# Minibinder variants against a Bacteroidales pyrophosphokinase

The starting design was an 81-residue minibinder with a helix and four strands, set against 2-amino-4-hydroxy-6-hydroxymethyldihydropteridine pyrophosphokinase from Bacteroidales. Its first strand ran along a target loop, and the face of its sheet lay against neighbouring target helices. All structures and binding outcomes here were computed, and none was measured.

Target sequence: MDKSISCTIGLGSNTPDREYQITKAIEHICAYLQKCSISSVYESEACNGKDKPYLNAVIHGSTTHDYDTVVKFLKDWEAECGRTQVDTLEGIIPIDLDLVIWDEHIKRPKDFERHYFNLGYRELLAKGAYETM

Starting binder sequence: SERARIRAEAERLLARLGRPVHGRTIALSVVEDGSYYLIAYDPPDDPDAREINARLFRLERAGSGLRLVSEERFRVPAPRR

Computed backbone of the complex, before any changes:
Amino acid sequence: MDKSISCTIGLGSNTPDREYQITKAIEHICAYLQKCSISSVYESEACNGKDKPYLNAVIHGSTTHDYDTVVKFLKDWEAECGRTQVDTLEGIIPIDLDLVIWDEHIKRPKDFERHYFNLGYRELLAKGAYETM
Amino acid sequence: SERARIRAEAERLLARLGRPVHGRTIALSVVEDGSYYLIAYDPPDDPDAREINARLFRLERAGSGLRLVSEERFRVPAPRR
Repeated sequence: MDKSISCTIGLGSNTPDREYQITKAIEHICAYLQKCSISSVYESEACNGKDKPYLNAVIHGSTTHDYDTVVKFLKDWEAECGRTQVDTLEGIIPIDLDLVIWDEHIKRPKDFERHYFNLGYRELLAKGAYETM
Repeated sequence: SERARIRAEAERLLARLGRPVHGRTIALSVVEDGSYYLIAYDPPDDPDAREINARLFRLERAGSGLRLVSEERFRVPAPRR
């Protein structure tokens, strides 16, 4: 029985090294997942109109880990990259990793509807539609 | 499966509303509020099209049936050769 479960992760960074942060996060996550499709990297404005603009990407892949384990993996990487609660309150985000869709269930509906996620997600939908057997 | 039933129910509703789906679809459920999304890819008229049309439907459970909340149309890149 194949026990892989699909997941879709949104990535964001608005620090001066955001290109590096996005690149490292993509590498880290795709090494963790069994299959990995990656959107283009794109820029978006911060939702509050005040914080620095973000670079974003979306990753879709599969895993045999359970939901809580994947969430912890993402949170641990955020912390390793220097994310702090103080910086977050100041709008300074070295890396933000959100598990938006798990097993075709939307876990973060607010993120799902935002432009910073749906641009990358829709790019991946086009790829998935053509690779479905 | 429950998702397959929701997809079929949604597709029947859309057909009744004059919005039939013609290609593959993706059904997503929102865990917290009984909402669903159905994404439908429309086959291109031009086989060489660089983009294809897609529709995103938001649906809600309304009693024993589904209700269409909204439809958004968007375009996605056509498949790589």

On the binder's first strand, S29 formed backbone hydrogen bonds with target E104 and I106 and also hydrogen-bonded to H105. Beside it, binder L28 nestled among target I101, E104, I106 and F112. On the second strand, binder Y37 met target I106, F112 and E113, while binder I39 rested against target Y121 and L125. The fourth strand brought binder F74 and V76 against target R122. Salt bridges joined binder R3, R58 and E72 to target E104, E113 and R122, respectively.

Each variant was built on the current lead, meaning the best design up to that point, and compared with it. The starting design was the first lead.

## 1. Y37→L/L56→R

Binding to the target under Y37→L/L56→R was predicted to be severely impaired. In the lead, binder Y37 lay against target I106 and F112 and hydrogen-bonded to E113, while binder L56, on the third strand, grazed target R122. The variant could not be placed reliably, so its contacts were unknown. An arginine at position 56 may have been repelled by target R122, but the effects of the two edits could not be separated.

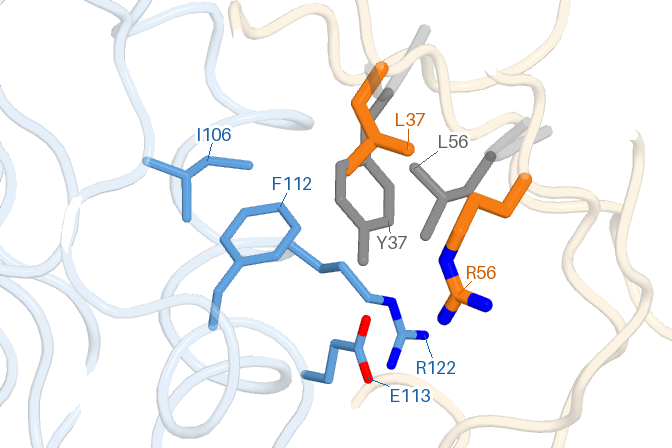
Binder edits Y37→L/L56→R, with old side chains in gray, new ones in orange, and target I106, F112, E113 and R122 in blue. In every panel, a dashed line is a polar contact in that particular model; the text follows the consensus of the predictions, so the two can differ.

## 2. F74→Y/V76→F

Against the current lead, F74→Y/V76→F came out worse in the prediction. Both binder positions sat on the fourth strand, where F74 leaned on target R122 and V76 touched target R122 and A126. No dependable pose emerged for the variant. The added hydroxyl and the much larger ring may have crowded this target helix, although neither edit could be blamed individually.

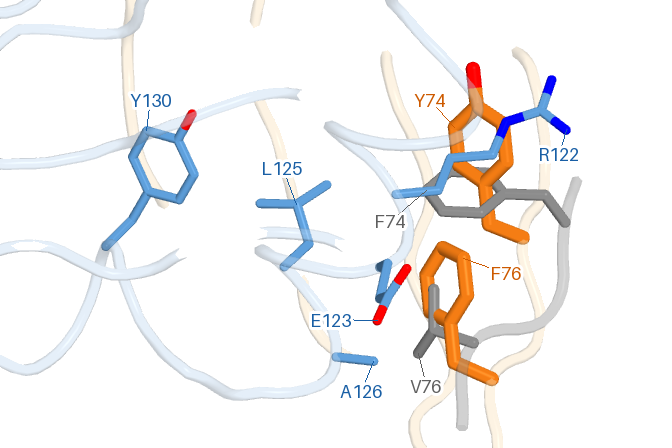
Binder edits F74→Y/V76→F with target R122, E123, L125, A126 and Y130.

## 3. V31→L/V76→D

V31→L/V76→D in the binder was expected to lower affinity for the target sharply. Binder V31, in the loop after the first strand, had rested on target H105, and binder V76 had covered target R122 and A126. The variant's placement was uncertain. Aspartate is costly to remove from water, which might have outweighed any attraction to target R122, but the longer side chain at position 31 could also have contributed.

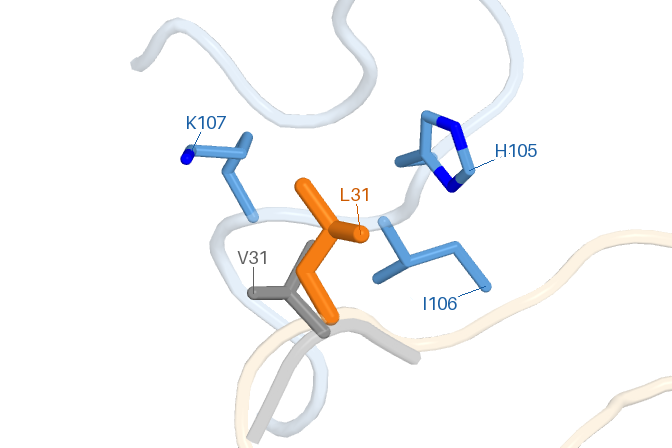
Binder edit V31→L with target H105, I106 and K107.

## 4. E72→D

With E72→D, affinity for the target was predicted to decrease. Binder E72 had reached from the fourth strand to form a salt bridge with target R122, and the variant gave no trustworthy complex. Aspartate keeps the negative charge but is one methylene shorter, which suggested that the pairing depended on reach as well as charge.

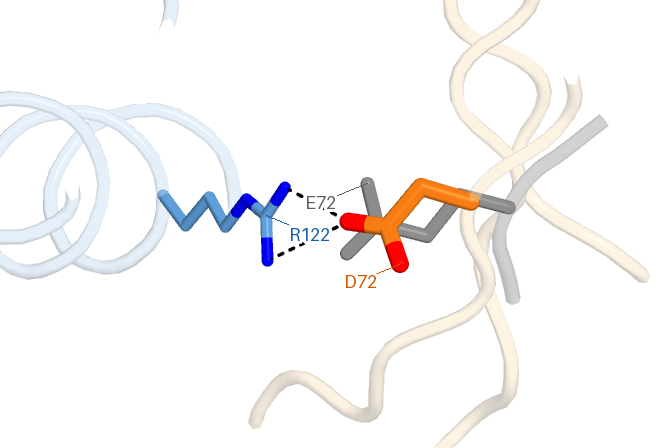
Binder edit E72→D with target R122.

## 5. V30→A

When the binder took on V30→A, its modelled engagement with the target was impaired. Binder V30, on the first strand, sat against target I106 and P109, and alanine still touched both. Elsewhere, binder F74 gained contact with target L125 and binder P77 with target A126, while binder P79 lost target Y130. The likeliest reading was that a lone methyl group covered the nonpolar patch less fully than branched valine, even with the same neighbours.

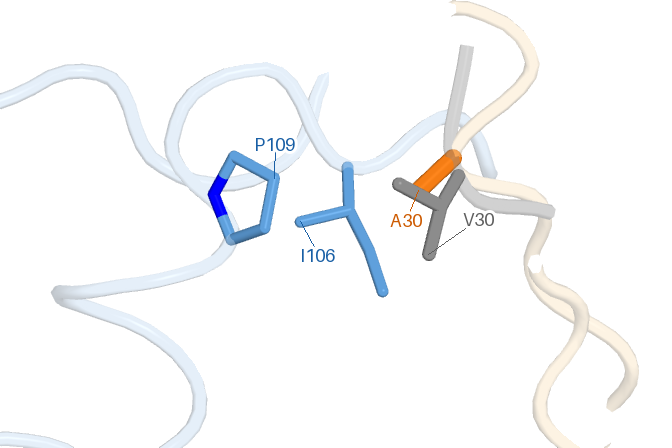
Binder edit V30→A with target I106 and P109.

## 6. V30→N

Predicted binding under V30→N was heavily impaired. Where binder V30 had covered target I106 and P109, the asparagine variant had no well-defined position on the target. Asparagine is close to valine in size, but its amide needs hydrogen-bond partners that isoleucine and proline side chains cannot supply. Taken with the alanine result, this suggested that polarity cost more here than lost bulk.

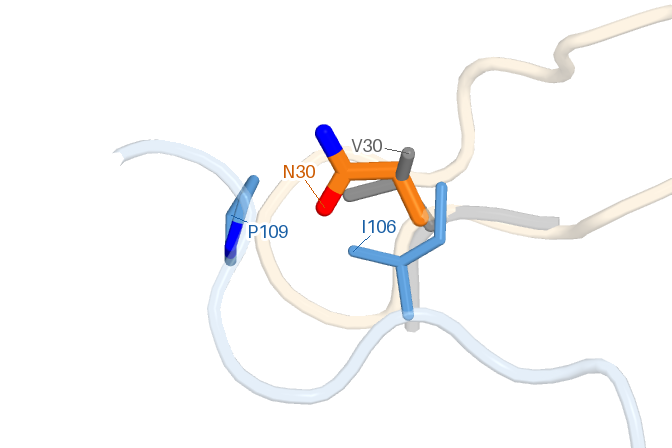
Binder edit V30→N with target I106 and P109.

## 7. F74→N

Compared with the current lead, F74→N was computed to be far worse. The ring of binder F74 had lain against target R122, and no reliable arrangement was found once it was replaced. An aromatic face offers a broad surface to both the aliphatic stem and the flat charged group of arginine. A small polar amide was probably a poor substitute.

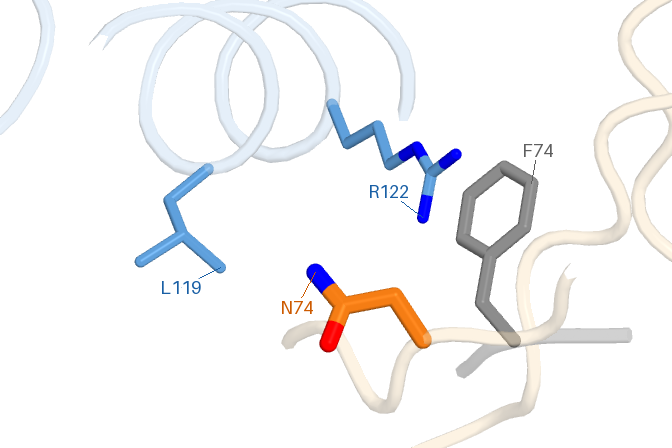
Binder edit F74→N with target L119 and R122.

## 8. R58→N

R58→N in the binder was expected to leave affinity for the target essentially intact. Binder R58, on the third strand, had formed a salt bridge with target E113, whereas asparagine made no lasting contact. The bridge apparently added little, as often happens when water competes for both charges. The edit was not carried forward.

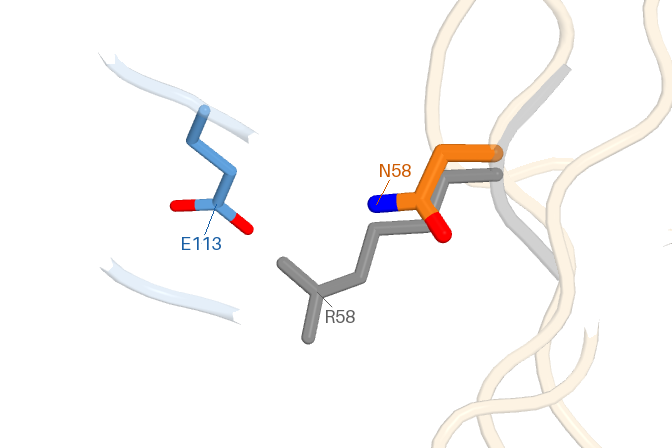
Binder edit R58→N with target E113.

## 9. A27→L

With A27→L, affinity for the target was predicted to increase. Binder position 27, on the first strand, only brushed target E104, whether it held alanine or leucine, so the contacts did not explain the gain. Leucine may have steadied the binder's own fold next to the segment that paired with the target. This variant became the current lead.

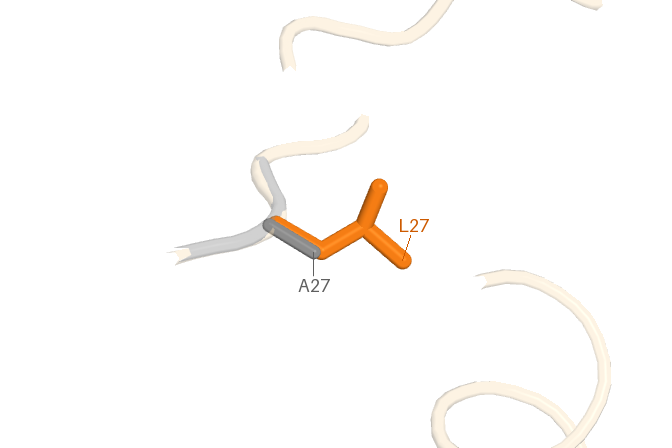
Binder edit A27→L, with no target residue near enough to be drawn.

## 10. R80→Y

When the binder took on R80→Y, its predicted engagement with the target was preserved. Binder R80, in the C-terminal tail, had sat near the like-charged target K127, and tyrosine found no consistent partner. Removing the possible repulsion brought no clear benefit, perhaps because a tail can easily move aside. The lead kept R80.

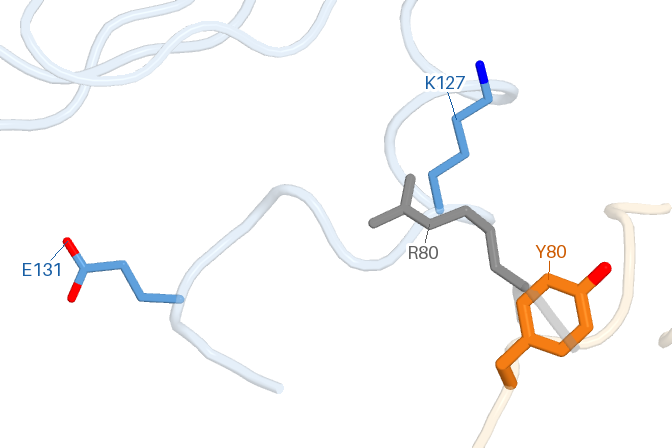
Binder edit R80→Y with target K127 and E131.

## 11. I26→W

Modelled binding under I26→W stayed about the same. Binder I26, on the first strand, had made only glancing contact with target L125. Tryptophan reached target Y130, while binder V76 lost its contact with target R122. The gain and the loss may have offset each other, and the lead kept I26.

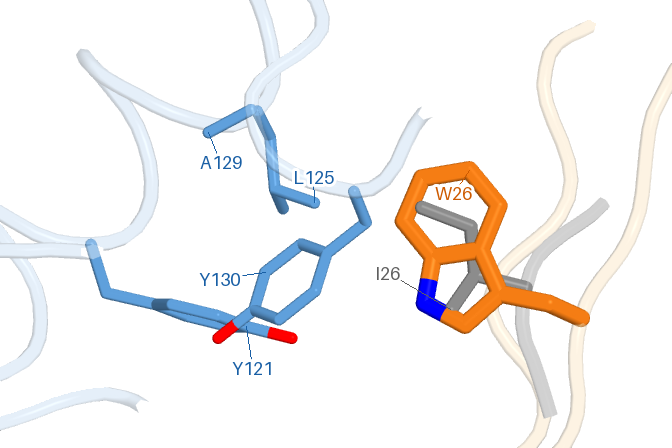
Binder edit I26→W with target Y121, L125, A129 and Y130.

## 12. Y37→V

Set against the current lead, Y37→V was predicted to be better. Binder Y37 had pressed against target I106, F112 and E113 and hydrogen-bonded to E113. Valine kept only the nonpolar contacts with I106 and F112. Meanwhile, binder S29 traded its hydrogen bond to target H105 for simple packing, and binder R58 came near the like-charged target R122.

The tyrosine's hydrogen bond was evidently dispensable. Valine is β-branched and well suited to strands, so it may have supported the sheet while fitting this patch more compactly. The variant became the current lead, carrying A27→L/Y37→V.

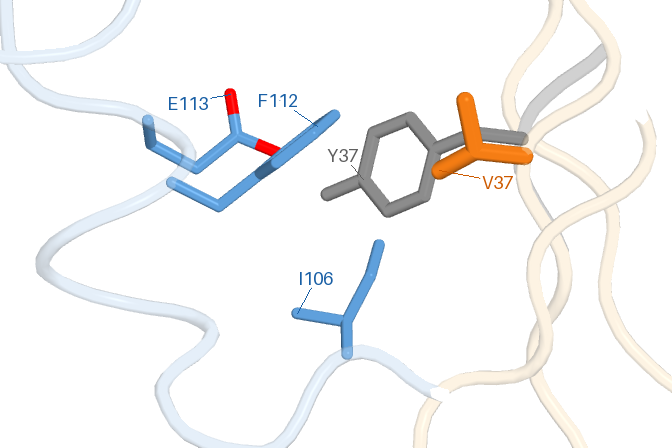
Binder edit Y37→V with target I106, F112 and E113.

## 13. E32→F

E32→F in the binder was expected to lower affinity greatly. Binder E32, in the loop after the first strand, had no persistent target contact, and phenylalanine merely skimmed target K107. Binder R24 gained contact with target E131, and binder R58 was no longer close to target R122. These small changes did not account for so large a loss. Glutamate may have favored the loop's shape or offered a longer-range attraction to target K107.

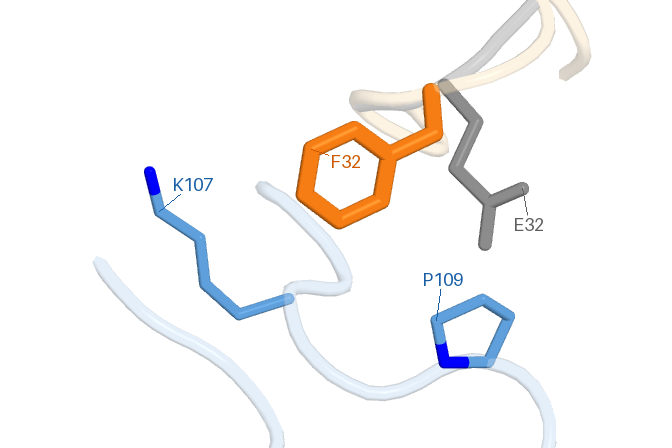
Binder edit E32→F with target K107 and P109.

## 14. S29→T/V30→E

With S29→T/V30→E, affinity was predicted to fall steeply. Binder S29 had paired its backbone with target E104 and I106 and touched H105, while binder V30 covered target I106 and P109. The variant had no reliable bound position. A charge on that nonpolar patch was a plausible cause, in keeping with the alanine and asparagine results at position 30. Threonine was not tested alone, so its share remained unknown.

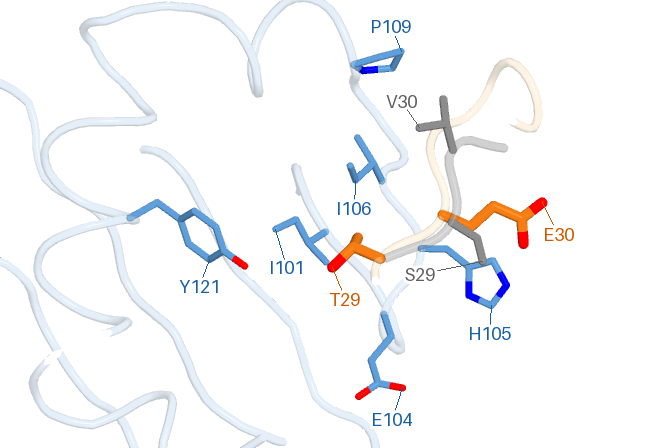
Binder edits S29→T/V30→E, laid onto the earlier design's pose, with target I101, E104, H105, I106, P109 and Y121.

## 15. F74→E

When the binder took on F74→E, its computed engagement with the target was badly impaired. In the current lead, binder F74 contacted both target R122 and L125, and the variant could not be positioned with any certainty. Glutamate could in principle pair with the arginine, but it would suit the leucine poorly and add negative charge beside binder E72. As with asparagine, the loss of a broad nonpolar surface probably mattered most.

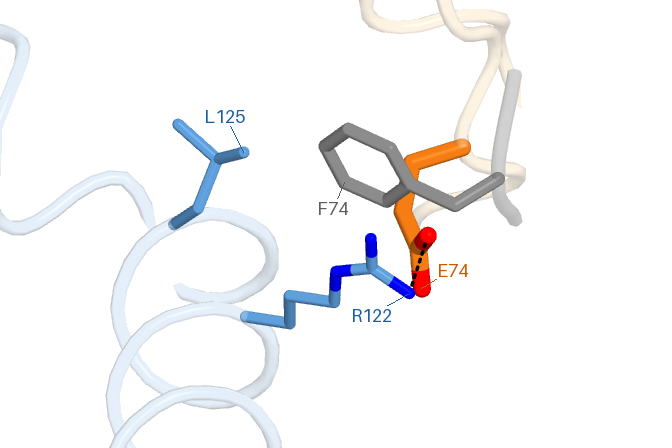
Binder edit F74→E with target R122 and L125.

## 16. R24→M

Binding under R24→M was predicted to be strongly impaired. Binder R24, in the loop before the first strand, had lightly touched target Y130 and M133, and methionine held no stable contact. The binder also shifted on the target. Its S29 now lay against target I106, and its V30 touched H105 and formed a backbone hydrogen bond with E104. Binder L28 lost target I101, E104 and I106.

This looked like a slip in strand pairing that pulled L28 from its seat, although the slight contacts of R24 did not explain why it happened. The lead kept R24.

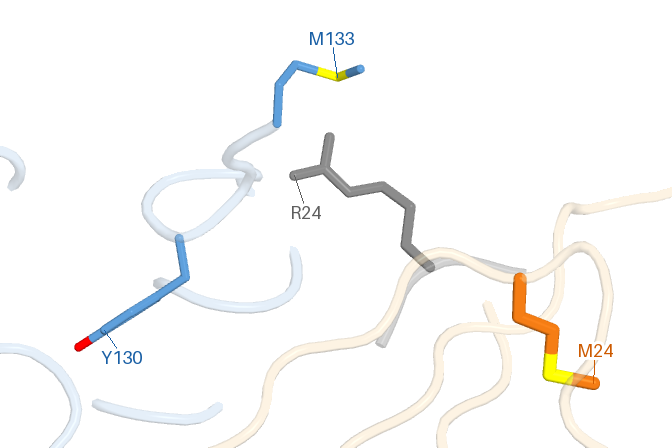
Binder edit R24→M with target Y130 and M133.

## 17. R3→I/Y41→L

Relative to the current lead, R3→I/Y41→L came out better in the prediction. Binder R3, on the helix, had lain against target E104, formed a salt bridge with it and hydrogen-bonded to the backbone of target D103. Isoleucine kept only the packing against E104. Binder Y41, on the second strand, had contacted target L125 and hydrogen-bonded to its backbone, whereas leucine scarcely reached it. Binder S29 regained its hydrogen bond to target H105 in place of packing, and binder R58 was no longer near target R122.

The edited positions lost contacts, so they offered no direct explanation. The adjustments elsewhere or a steadier binder fold may have helped, and neither edit could be credited alone. Both were carried forward.

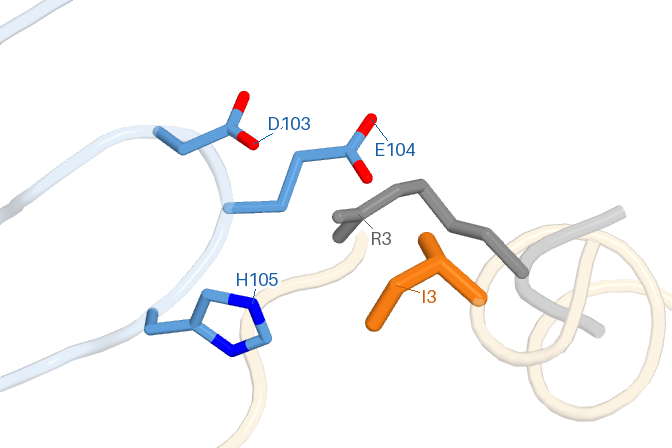
Binder edit R3→I with target D103, E104 and H105.

## The final design

The best design overall carried R3→I/A27→L/Y37→V/Y41→L. It was predicted to bind far better than the starting design, and its interface was modelled with confidence.

Final binder sequence: SEIARIRAEAERLLARLGRPVHGRTILLSVVEDGSYVLIALDPPDDPDAREINARLFRLERAGSGLRLVSEERFRVPAPRR

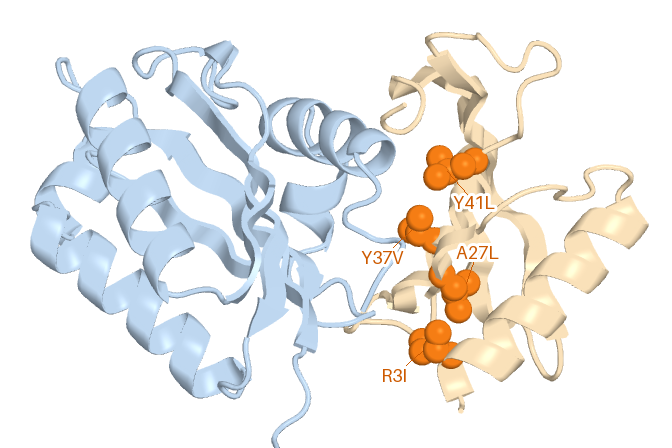
The whole final complex, with the target in pale blue, the binder in pale orange and the side chains that differ from the start as orange spheres.

## What this target wants from a binder

The predictions favored a strand paired with the target loop around E104 to I106, backed by a mostly nonpolar sheet face. In the final design, binder S29 and V31 supplied the backbone hydrogen bonds. Binder L28, V37 and L56 gathered around target F112, and binder I39 covered target Y121 and L125. Compact, branched, nonpolar side chains suited the region near target I106: valine did better than alanine or asparagine at binder position 30, and better than tyrosine at position 37.

Around target R122, the predictions favored phenylalanine at binder position 74 and the full reach of glutamate at position 72. Valine remained the choice at position 76, though its replacements were tested only alongside other edits. Leucine at binder position 27 and the pair I3 and L41 were also favored, while the salt bridge from binder R58 appeared optional.

The predictions argued against polar side chains at binder positions 30 and 74, and against shortening binder E72. They also favored keeping the binder's loop residues R24 and E32, where the nonpolar replacements tried were very costly even though the original side chains had little direct contact with the target in the lead.